# Shaping a minibinder against a Bacillaceae NERD domain-containing protein

The binder covers a mixed surface on its target, a NERD domain-containing protein from Bacillaceae. A helix with exposed nonpolar side chains runs through the site, and the loop leading into it offers backbone groups for hydrogen bonding. Tyrosines and asparagines lie on one flank, and loops carrying an arginine lie on the other.

Target sequence, possibly one domain of the protein: MEIKQRVESKELKVYRILNSRKVLSIKEAVHLANLEKGYEGELLFDERLRKVKNDWLVLNDLQLESNNNDFQIDSLIIAQKPAILFEIKNYEGDYYIDGDKWFYNNGTEILNPVSQLERSEMLLRRMLRDLSHNVPIETHLIFINPDFHLYNAPRNLPIIFPTQLNRFFDKLTKMQSTIYERHKTLARKLFSEHKTDFPLRKIPKYSYGELRKGVTCASCYSFMIESKKSFIVCKNCGSIEKVESAILRSVDELSLLFPEKKITTSGVFEWTKGIKTTETIQKILLKKFVKIGSTKASYYVKKS

Starting binder, a helical design of 75 residues: SEVEELEEYARAVMEMIRTNGPNPEEAIRILLRSLRRYLEELEESPGGKEEEARMAREIIEMLEELLEEYKRRRR

The predicted pose of the binder on its target:
Amino acid sequence: MEIKQRVESKELKVYRILNSRKVLSIKEAVHLANLEKGYEGELLFDERLRKVKNDWLVLNDLQLESNNNDFQIDSLIIAQKPAILFEIKNYEGDYYIDGDKWFYNNGTEILNPVSQLERSEMLLRRMLRDLSHNVPIETHLIFINPDFHLYNAPRNLPIIFPTQLNRFFDKLTKMQSTIYERHKTLARKLFSEHKTDFPLRKIPKYSYGELRKGVTCASCYSFMIESKKSFIVCKNCGSIEKVESAILRSVDELSLLFPEKKITTSGVFEWTKGIKTTETIQKILLKKFVKIGSTKASYYVKKS
Amino acid sequence: SEVEELEEYARAVMEMIRTNGPNPEEAIRILLRSLRRYLEELEESPGGKEEEARMAREIIEMLEELLEEYKRRRR
């Protein structure tokens, strides 16, 4: 049973919006490529794990804190006896290990994924102990991409290679597990501890002025939009969206990119490049936002 | 100029992809999407943007050829 499903990270969302509104630098494009491939790999793993029939609880994409140390877990199973911690990598192509360092085939050093998993295990173990759930933790580093190969891999590392995945999932299916109320209580507690905020310094630097203004197509992200009275029509792909939906989606993008920026009718008018009047924008905002302050200093805050 | 910046960008793309770590195909797809949107904006602008649009089309074509080369190596 999936207690917590995976969603796009804030970082991934920001980079996707930036890719539609400016020409990304090469470093930004490489970073977005890594985020996209990582998310793709995690979704593939989630799909594979859903096919495994067993009595346990699954929490995907946990952002946790233990003694002021933030850590992230790609996937966690709470079974009868063990907690099973997964780190999922969607690496493609040839890699090698030299000493305690990992490299892509061209000699570019990458972060050691075993070290990442070990840190997460240590912090999870402490957190579970503090919650009086003192159980064994199994750890697995999953390489989900069938085109992955790793030279010089020691046998004692907690690695599941692509060729081992079917056997690994069969082993999980055959694991004896019965979930009791104490496991459900733990799962709910871990979910409640999940942090939805993340540090602003993980977000790339960008300015309001450098970003293309306007409403994009929700389907193909083109700015070639024909505005009708109550709908927009994409001239590139033919997709149709209600004006209210398009404006609110554009406001969500603005808020995500500039969280310290107050939402005002004039600001949204500028951000959407005047696709609708400030009067129409205000009517739309009032459906989902609360107006704060006086008429000359008013701004909007999203309703809970 | 914007044309000179685009020429520098094209050379930097080729070098970075050659020396970059994993995911070169995905990086190329991302750049293509970004440049196609930029070209769309240039073609909607009133005059004076023809040279930038031409250069953007050339960079897009170069990246499309590079992407097909990567796909061939994998098959």
């Amino acid at each position: 049973m999936e207690i917590k499903q995976r969603v796009e990270s804030k970082e991934l969302k920001v980079y996707r919006i930036l890719n539609s509104r400016k020409v990304l630098s090469i470093k930004e494009a490489v970073h977005l490529a890594n985020l996209e491939k990582g998310y793709e790999g995690e979704l593939l793993f989630d799909e594979r794990l859903r096919k495994v029939k067993n009595d346990w609880l699954v929490l995907n994409d946990l952002q946790l804190e233990s003694n002021n140390n933030d850590f992230q877990i790609d996937s966690l199973i709470i079974a009868q006896k063990p907690a099973i911690l997964f780190e999922i990598k969607n690496y493609e192509g040839d890699y090698y290990i030299d000493g305690d360092k990992w490299f892509y085939n061209n000699g570019t050093e990458i972060l050691n994924p075993v070290s990442q998993l070990e840190r997460s295990e240590m912090l999870l173990r402490r957190m579970l102990r503090d919650l009086s759930h003192n159980v064994p933790i199994e750890t697995h580093l999953i390489f989900i991409n069938p085109d992955f190969h790793l030279y010089n891999a020691p046998r004692n590392l907690p690695i599941i290679f692509p060729t081992q995945l079917n056997r690994f999932f069969d082993k999980l299916t055959k694991m004896q597990s019965t979930i009791y109320e104490r496991h459900k209580t733990l799962a709910r507690k871990l979910f409640s501890e999940h942090k939805t905020d993340f540090p602003l310094r993980k977000i790339p630097k960008y300015s309001y002025g450098e970003l293309r203004k306007g409403v994009t197509c929700a389907s193909c992200y083109s700015f070639m939009i024909e505005s009708k009275k109550s709908f927009i029509v994409c001239k590139n792909c033919g997709s149709i969206e209600k004006v209210e939906s398009a404006i609110l989606r554009s406001v969500d993008e603005l808020s995500l990119l500039f969280p310290e920026k107050k939402i005002t009718t004039s600001g949204v008018f500028e951000w959407t490049k005047g696709i609708k009047t400030t009067e129409t924008i205000q009517k739309i905002l009032l459906k989902k936002f609360v107006k704060i302050g006086s008429t000359k200093a008013s701004y909007y805050v999203k309703k809970s | 100029s914007e044309v000179e910046e685009l020429e520098e960008y094209a050379r930097a793309v080729m070098e970075m992809i050659r020396t970059n770590g994993p995911n070169p195909e995905e990086a190329i797809r991302i750049l293509l999407r970004s440049l196609r949107r930029y070209l769309e904006e240039l073609e909607e602008s009133p005059g004076g943007k023809e040279e930038e649009a031409r250069m953007a089309r050339e960079i897009i074509e170069m990246l499309e050829e590079l992407l097909e080369e990567y796909k061939r190596r994998r098959r």

Every structure and every effect on binding here is a computed prediction, not a measurement. Each step alters the binder and is compared with the running best, and its changes carry forward only if it ranks higher.

## Helix 2 and the loop leading into it

Step 1 combines E26T, R33Q and S34T in the binder's helix 2, and ranks worse. Beforehand, binder E26 rests on target A33 and K37, binder R33 grazes target N19, and binder S34 hydrogen-bonds to the backbone of target K22 and L24. The variant cannot be placed reliably, so its contacts are unknown. Threonine keeps the hydroxyl at position 34 but adds a methyl that might crowd the loop, although any of the three changes could be responsible.

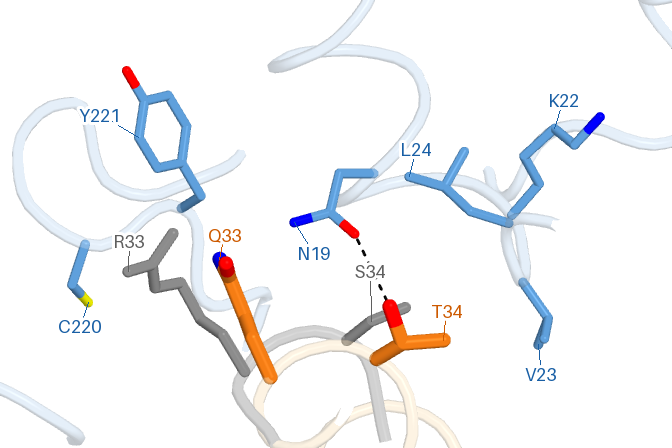
Binder S34T and R33Q beside target N19, K22, V23 and L24, with old side chains gray, new ones orange and target residues blue. In every panel, a dashed line is a polar contact in that particular model; a bond that most other predictions lack is treated as absent in the text.

Step 2 tries E41L, farther along helix 2, and ranks about the same. Glutamate and leucine both lie against target R212. An arginine has a hydrocarbon stem as well as a charged tip, which may explain why either neighbor serves.

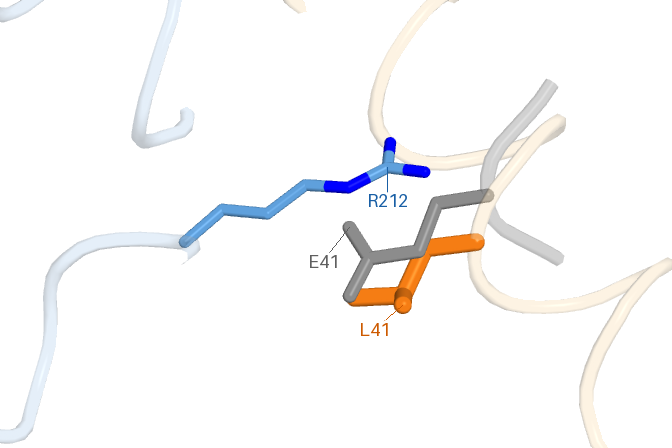
Binder E41L beside target R212.

Step 3 makes L31A, R37S and E40Q, leaving the ranking essentially unchanged. Binder L31 sits on target A29, whereas alanine only brushes target I26. At binder position 37, serine gives up arginine's contacts with target N19 and S20, but keeps the backbone hydrogen bond to target R212 and adds another bond to that residue. Binder Q40 rests on target M224 as the glutamate does. Gains and losses may cancel here.

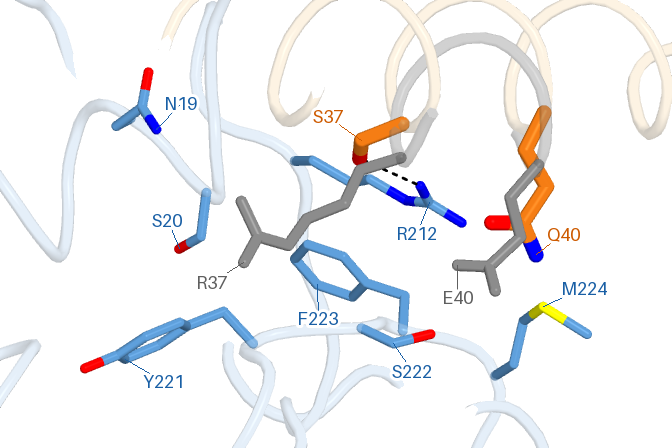
Binder R37S and E40Q with target N19, S20, R212 and M224.

Step 4 introduces N23W, I30S and S34W, and ranks far lower. In the running best, binder loop residue N23 hydrogen-bonds to target N34 and leans on target K37, while binder I30 covers target A29, L32 and A33. No dependable bound arrangement emerges for the variant. Lost nonpolar packing and bulky rings in place of two small hydrogen-bonding groups are both plausible causes, and this step cannot separate them.

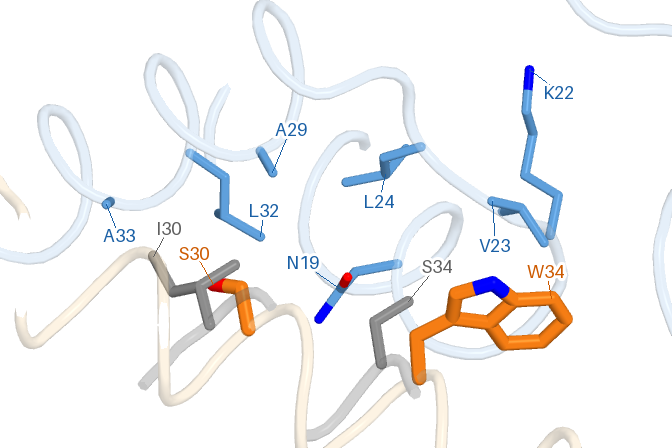
Binder I30S and S34W with target K22, V23, L24, A29, L32 and A33.

## Around the target's exposed helix

Step 5 places G21L in the loop between binder helices 1 and 2, and ranks far better. Glycine hardly reaches target Y104, while leucine settles against target V30. Binder N20 also gains packing on target N106, and binder V13 eases away from target I26. Leucine adds nonpolar surface and allows fewer backbone conformations than glycine, so it may help seat the whole loop. G21L carries forward.

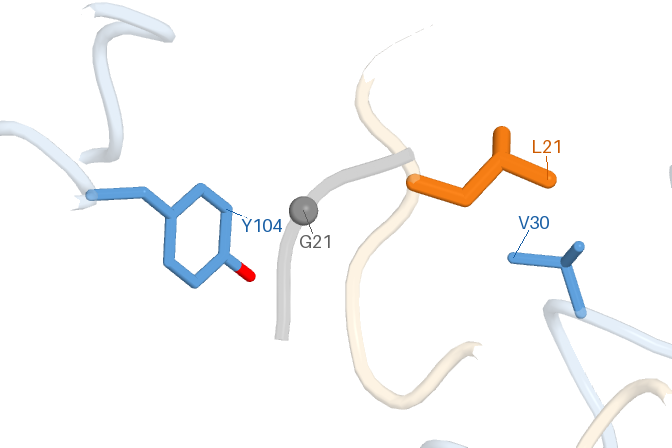
Binder G21L with target V30 and Y104.

Step 6, A12V in helix 1, is predicted to diminish binding. Alanine and valine both merely skim target I26, so the contacts do not explain the decline. One possibility is that valine, which branches next to the backbone, suits the helix less well and earns no packing in return.

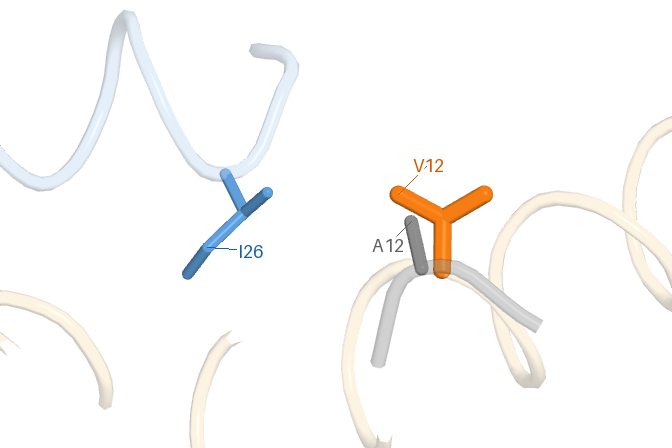
Binder A12V beside target I26.

Step 7 tries E26L in helix 2 and ranks roughly level with the running best. Both side chains lie against target A33 and K37. Despite the nearby lysine, the binder's negative charge seems to offer no net advantage here.

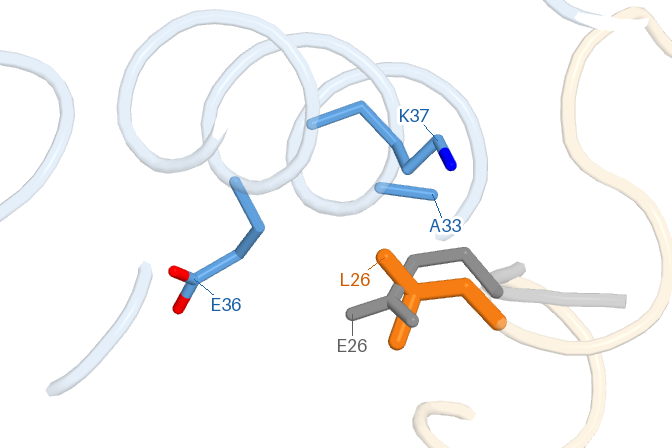
Binder E26L with target A33, E36 and K37.

Step 8, V13I in helix 1, is predicted to boost binding. Valine scarcely reaches target I26, but isoleucine, one carbon larger, packs against it. Binder Y9, A12 and M16 gain contacts with target S25, I26 and V30 respectively, while binder N20 loses its packing on target N106. Helix 1 appears to fit more closely over this largely nonpolar ridge. V13I joins G21L in the running best.

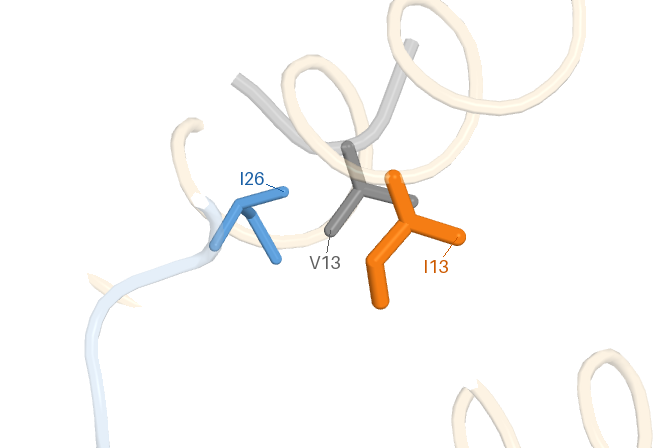
Binder V13I beside target I26.

Step 9 brings together M16L, L31M and E41Q, and ranks lower. Binder M16 spans target I26 and V30, but leucine there holds no consistent contact. Binder M31 and Q41 keep their predecessors' partners. Elsewhere, binder I13 leaves target I26 and the binder loop rearranges its contacts with target N106. Losing methionine's reach is a reasonable suspect, though it is not tested alone.

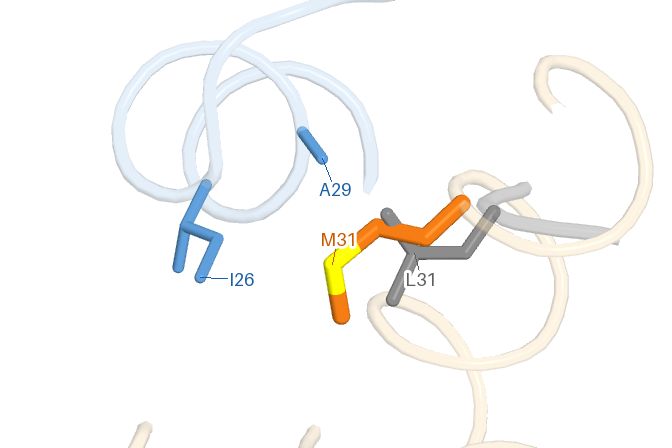
Binder L31M with target I26 and A29.

## The target's loops

Step 10, S34A, is expected to hurt binding greatly. Binder S34 hydrogen-bonds to the backbone of target K22 and L24, whereas alanine only rests on target V23. Some distant contacts also go, including that of binder P22 with target Y104. The change removes just a hydroxyl, which suggests that this group anchors helix 2. Covering backbone polar groups without giving them a partner is generally costly.

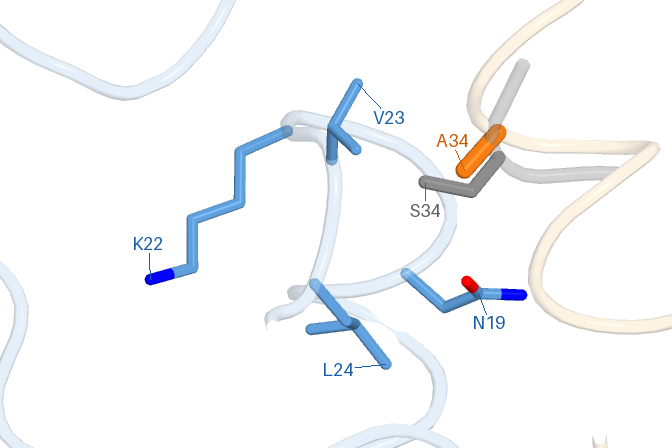
Binder S34A with target N19, K22, V23 and L24.

Step 11 makes L21A and ranks worse. By now binder L21 only lightly touches target V30, Y104 and N106. Alanine actually packs against target V30, so that contact alone cannot explain leucine's advantage. However, binder T19 loses its backbone hydrogen bond to target N106, and binder P22 comes away from target Y104. The larger side chain may matter mainly for positioning its neighbors.

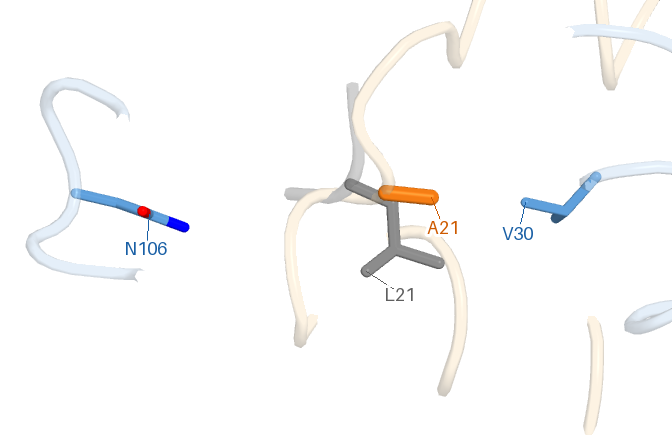
Binder L21A with target V30 and N106.

With E40L in helix 2, step 12 ranks far worse. In the running best, binder E40 forms a salt bridge with target R212, hydrogen-bonds to target S222 and lies on target M224. Leucine can make neither polar interaction and retains only a glancing touch on the methionine. Binder E41 picks up a salt bridge to target R212 without rescuing the design, so the placement of the polar group probably matters.

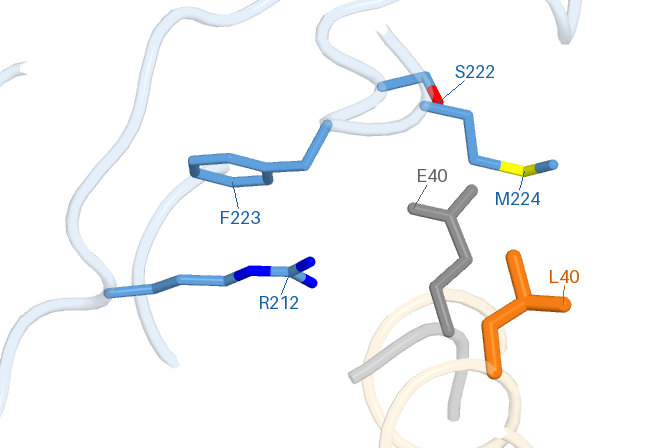
Binder E40L with target R212, S222, F223 and M224.

## The center of the interface and its rim

Step 13 combines I17V, A27T and E61A, one in each binder helix, and ranks higher. Binder A27 sits at the edge of contact with target A29, V30 and A33, and threonine reaches far enough to pack against the first two. Binder positions 17 and 61 have no lasting target contact before or after. Binder R33 gains packing on target N19 and Y221, and binder S34 on target V23, while helix 1 loses some, including binder I13 on target I26. Threonine may fill a small gap, but indirect effects of the other changes cannot be excluded. All three carry forward.

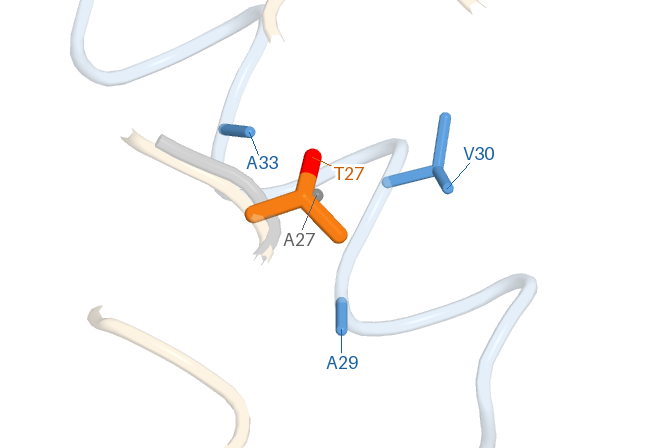
Binder A27T with target A29, V30 and A33.

Step 14, L31F, is predicted to diminish binding sharply. Phenylalanine contacts target I26 and A29 just as leucine does, but binder T27, one helical turn away, loses its contact with target A29. The rigid ring may be too bulky for the space between the helices, although the visible difference is small for so large a decline.

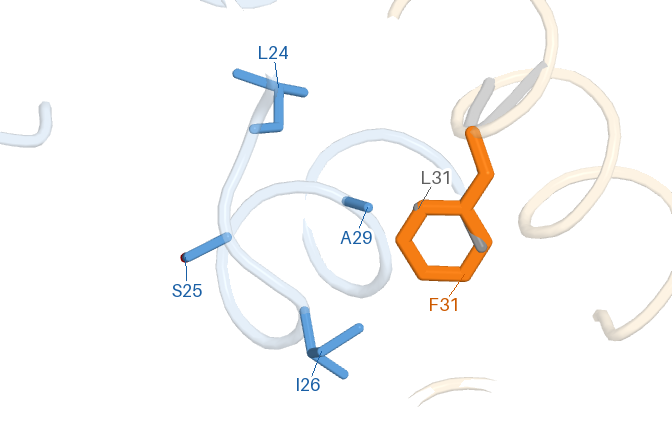
Binder L31F with target L24, S25, I26 and A29.

Step 15 puts T19E at the end of helix 1 and is expected to neither help nor hurt appreciably. Both residues hydrogen-bond to target N106 through their own backbone, which probably explains the tolerance. Binder L21 gains packing on target V30 while binder R33 and S34 lose some contacts, with little net effect.

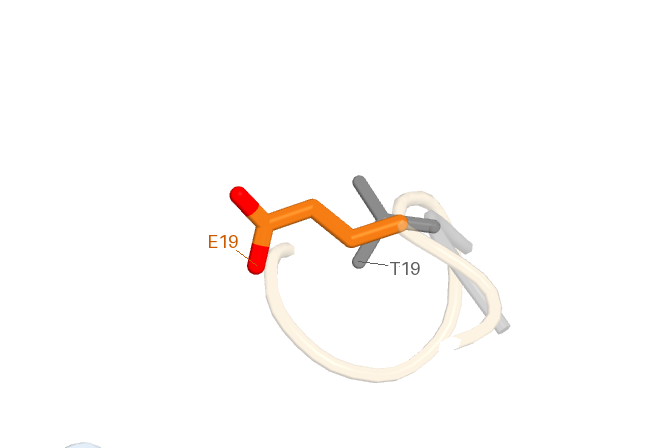
Binder T19E, with no target residue near enough to be drawn.

Step 16 repeats E26L on the updated running best, and the ranking again hardly moves. Leucine keeps the packing on target A33 and K37. It removes a close approach between like charges at target E36, but also loses the packing there, and the two effects may offset each other.

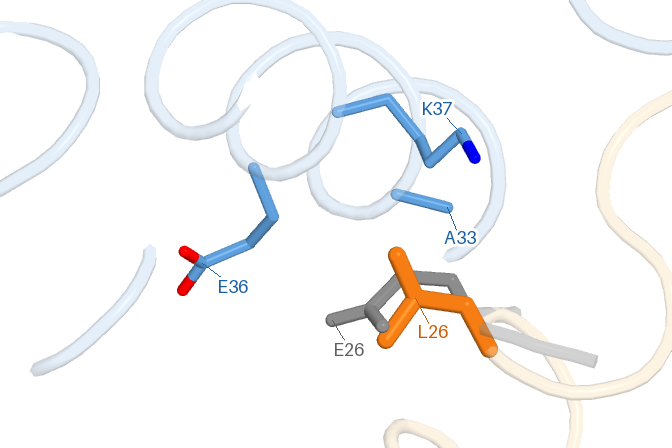
Binder E26L beside target A33, E36 and K37.

Step 17 makes S34F and ranks far lower. Binder S34 now hydrogen-bonds to target N19 as well as to the backbone of target K22 and L24. Phenylalanine preserves only the packing on target V23, and binder R33 and R37 also lose contacts. Since both a small and a large nonpolar replacement fare badly, the missing hydroxyl is the likeliest common cause.

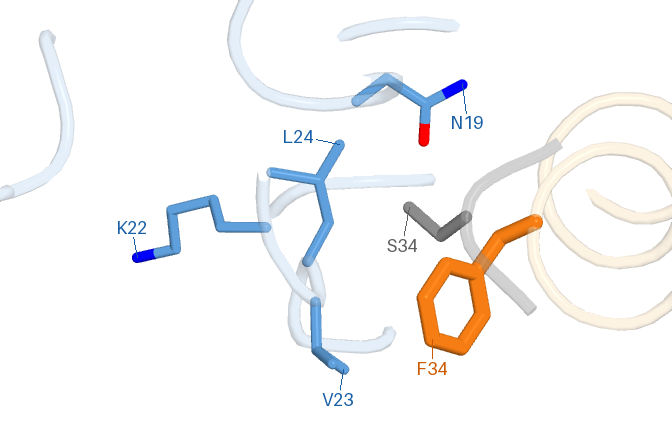
Binder S34F with target N19, K22, V23 and L24.

## The interface as a whole

The best design overall comes from step 13 and carries V13I, I17V, G21L, A27T and E61A. It ranks far better than the starting binder, and its interface is predicted with confidence.

Final binder sequence: SEVEELEEYARAIMEMVRTNLPNPEETIRILLRSLRRYLEELEESPGGKEEEARMAREIIAMLEELLEEYKRRRR

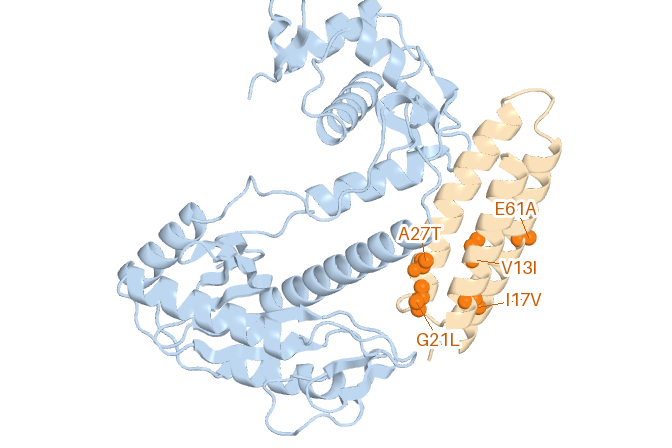
The final complex, with the target pale blue, the binder pale orange and side chains that differ from the start as orange spheres.

The predictions favor two polar anchors on binder helix 2: a serine at position 34 to bond with the backbone of target K22 and L24, and a glutamate at position 40 to engage target R212 and S222. The nonpolar replacements tried at either are expected to hurt binding greatly.

Over the target helix, from I26 to A33, they favor closely fitted, mostly nonpolar packing. On the binder, that means alanine over valine at 12, isoleucine over valine at 13, and leucine over phenylalanine at 31. Binder M16, T27 and I30 also cover this ridge, though their support comes from combined changes, and binder Y9 and Y38 contact target V23 but remain untested. In the binder loop, leucine at 21 is preferred to glycine or alanine.

Binder positions 19, 26 and 41 tolerate the single changes tried without a predicted gain. The designs that rank highest keep both polar anchors, retain a sizable side chain at 21, and cover the nonpolar ridge while avoiding aromatic rings at 31 and 34.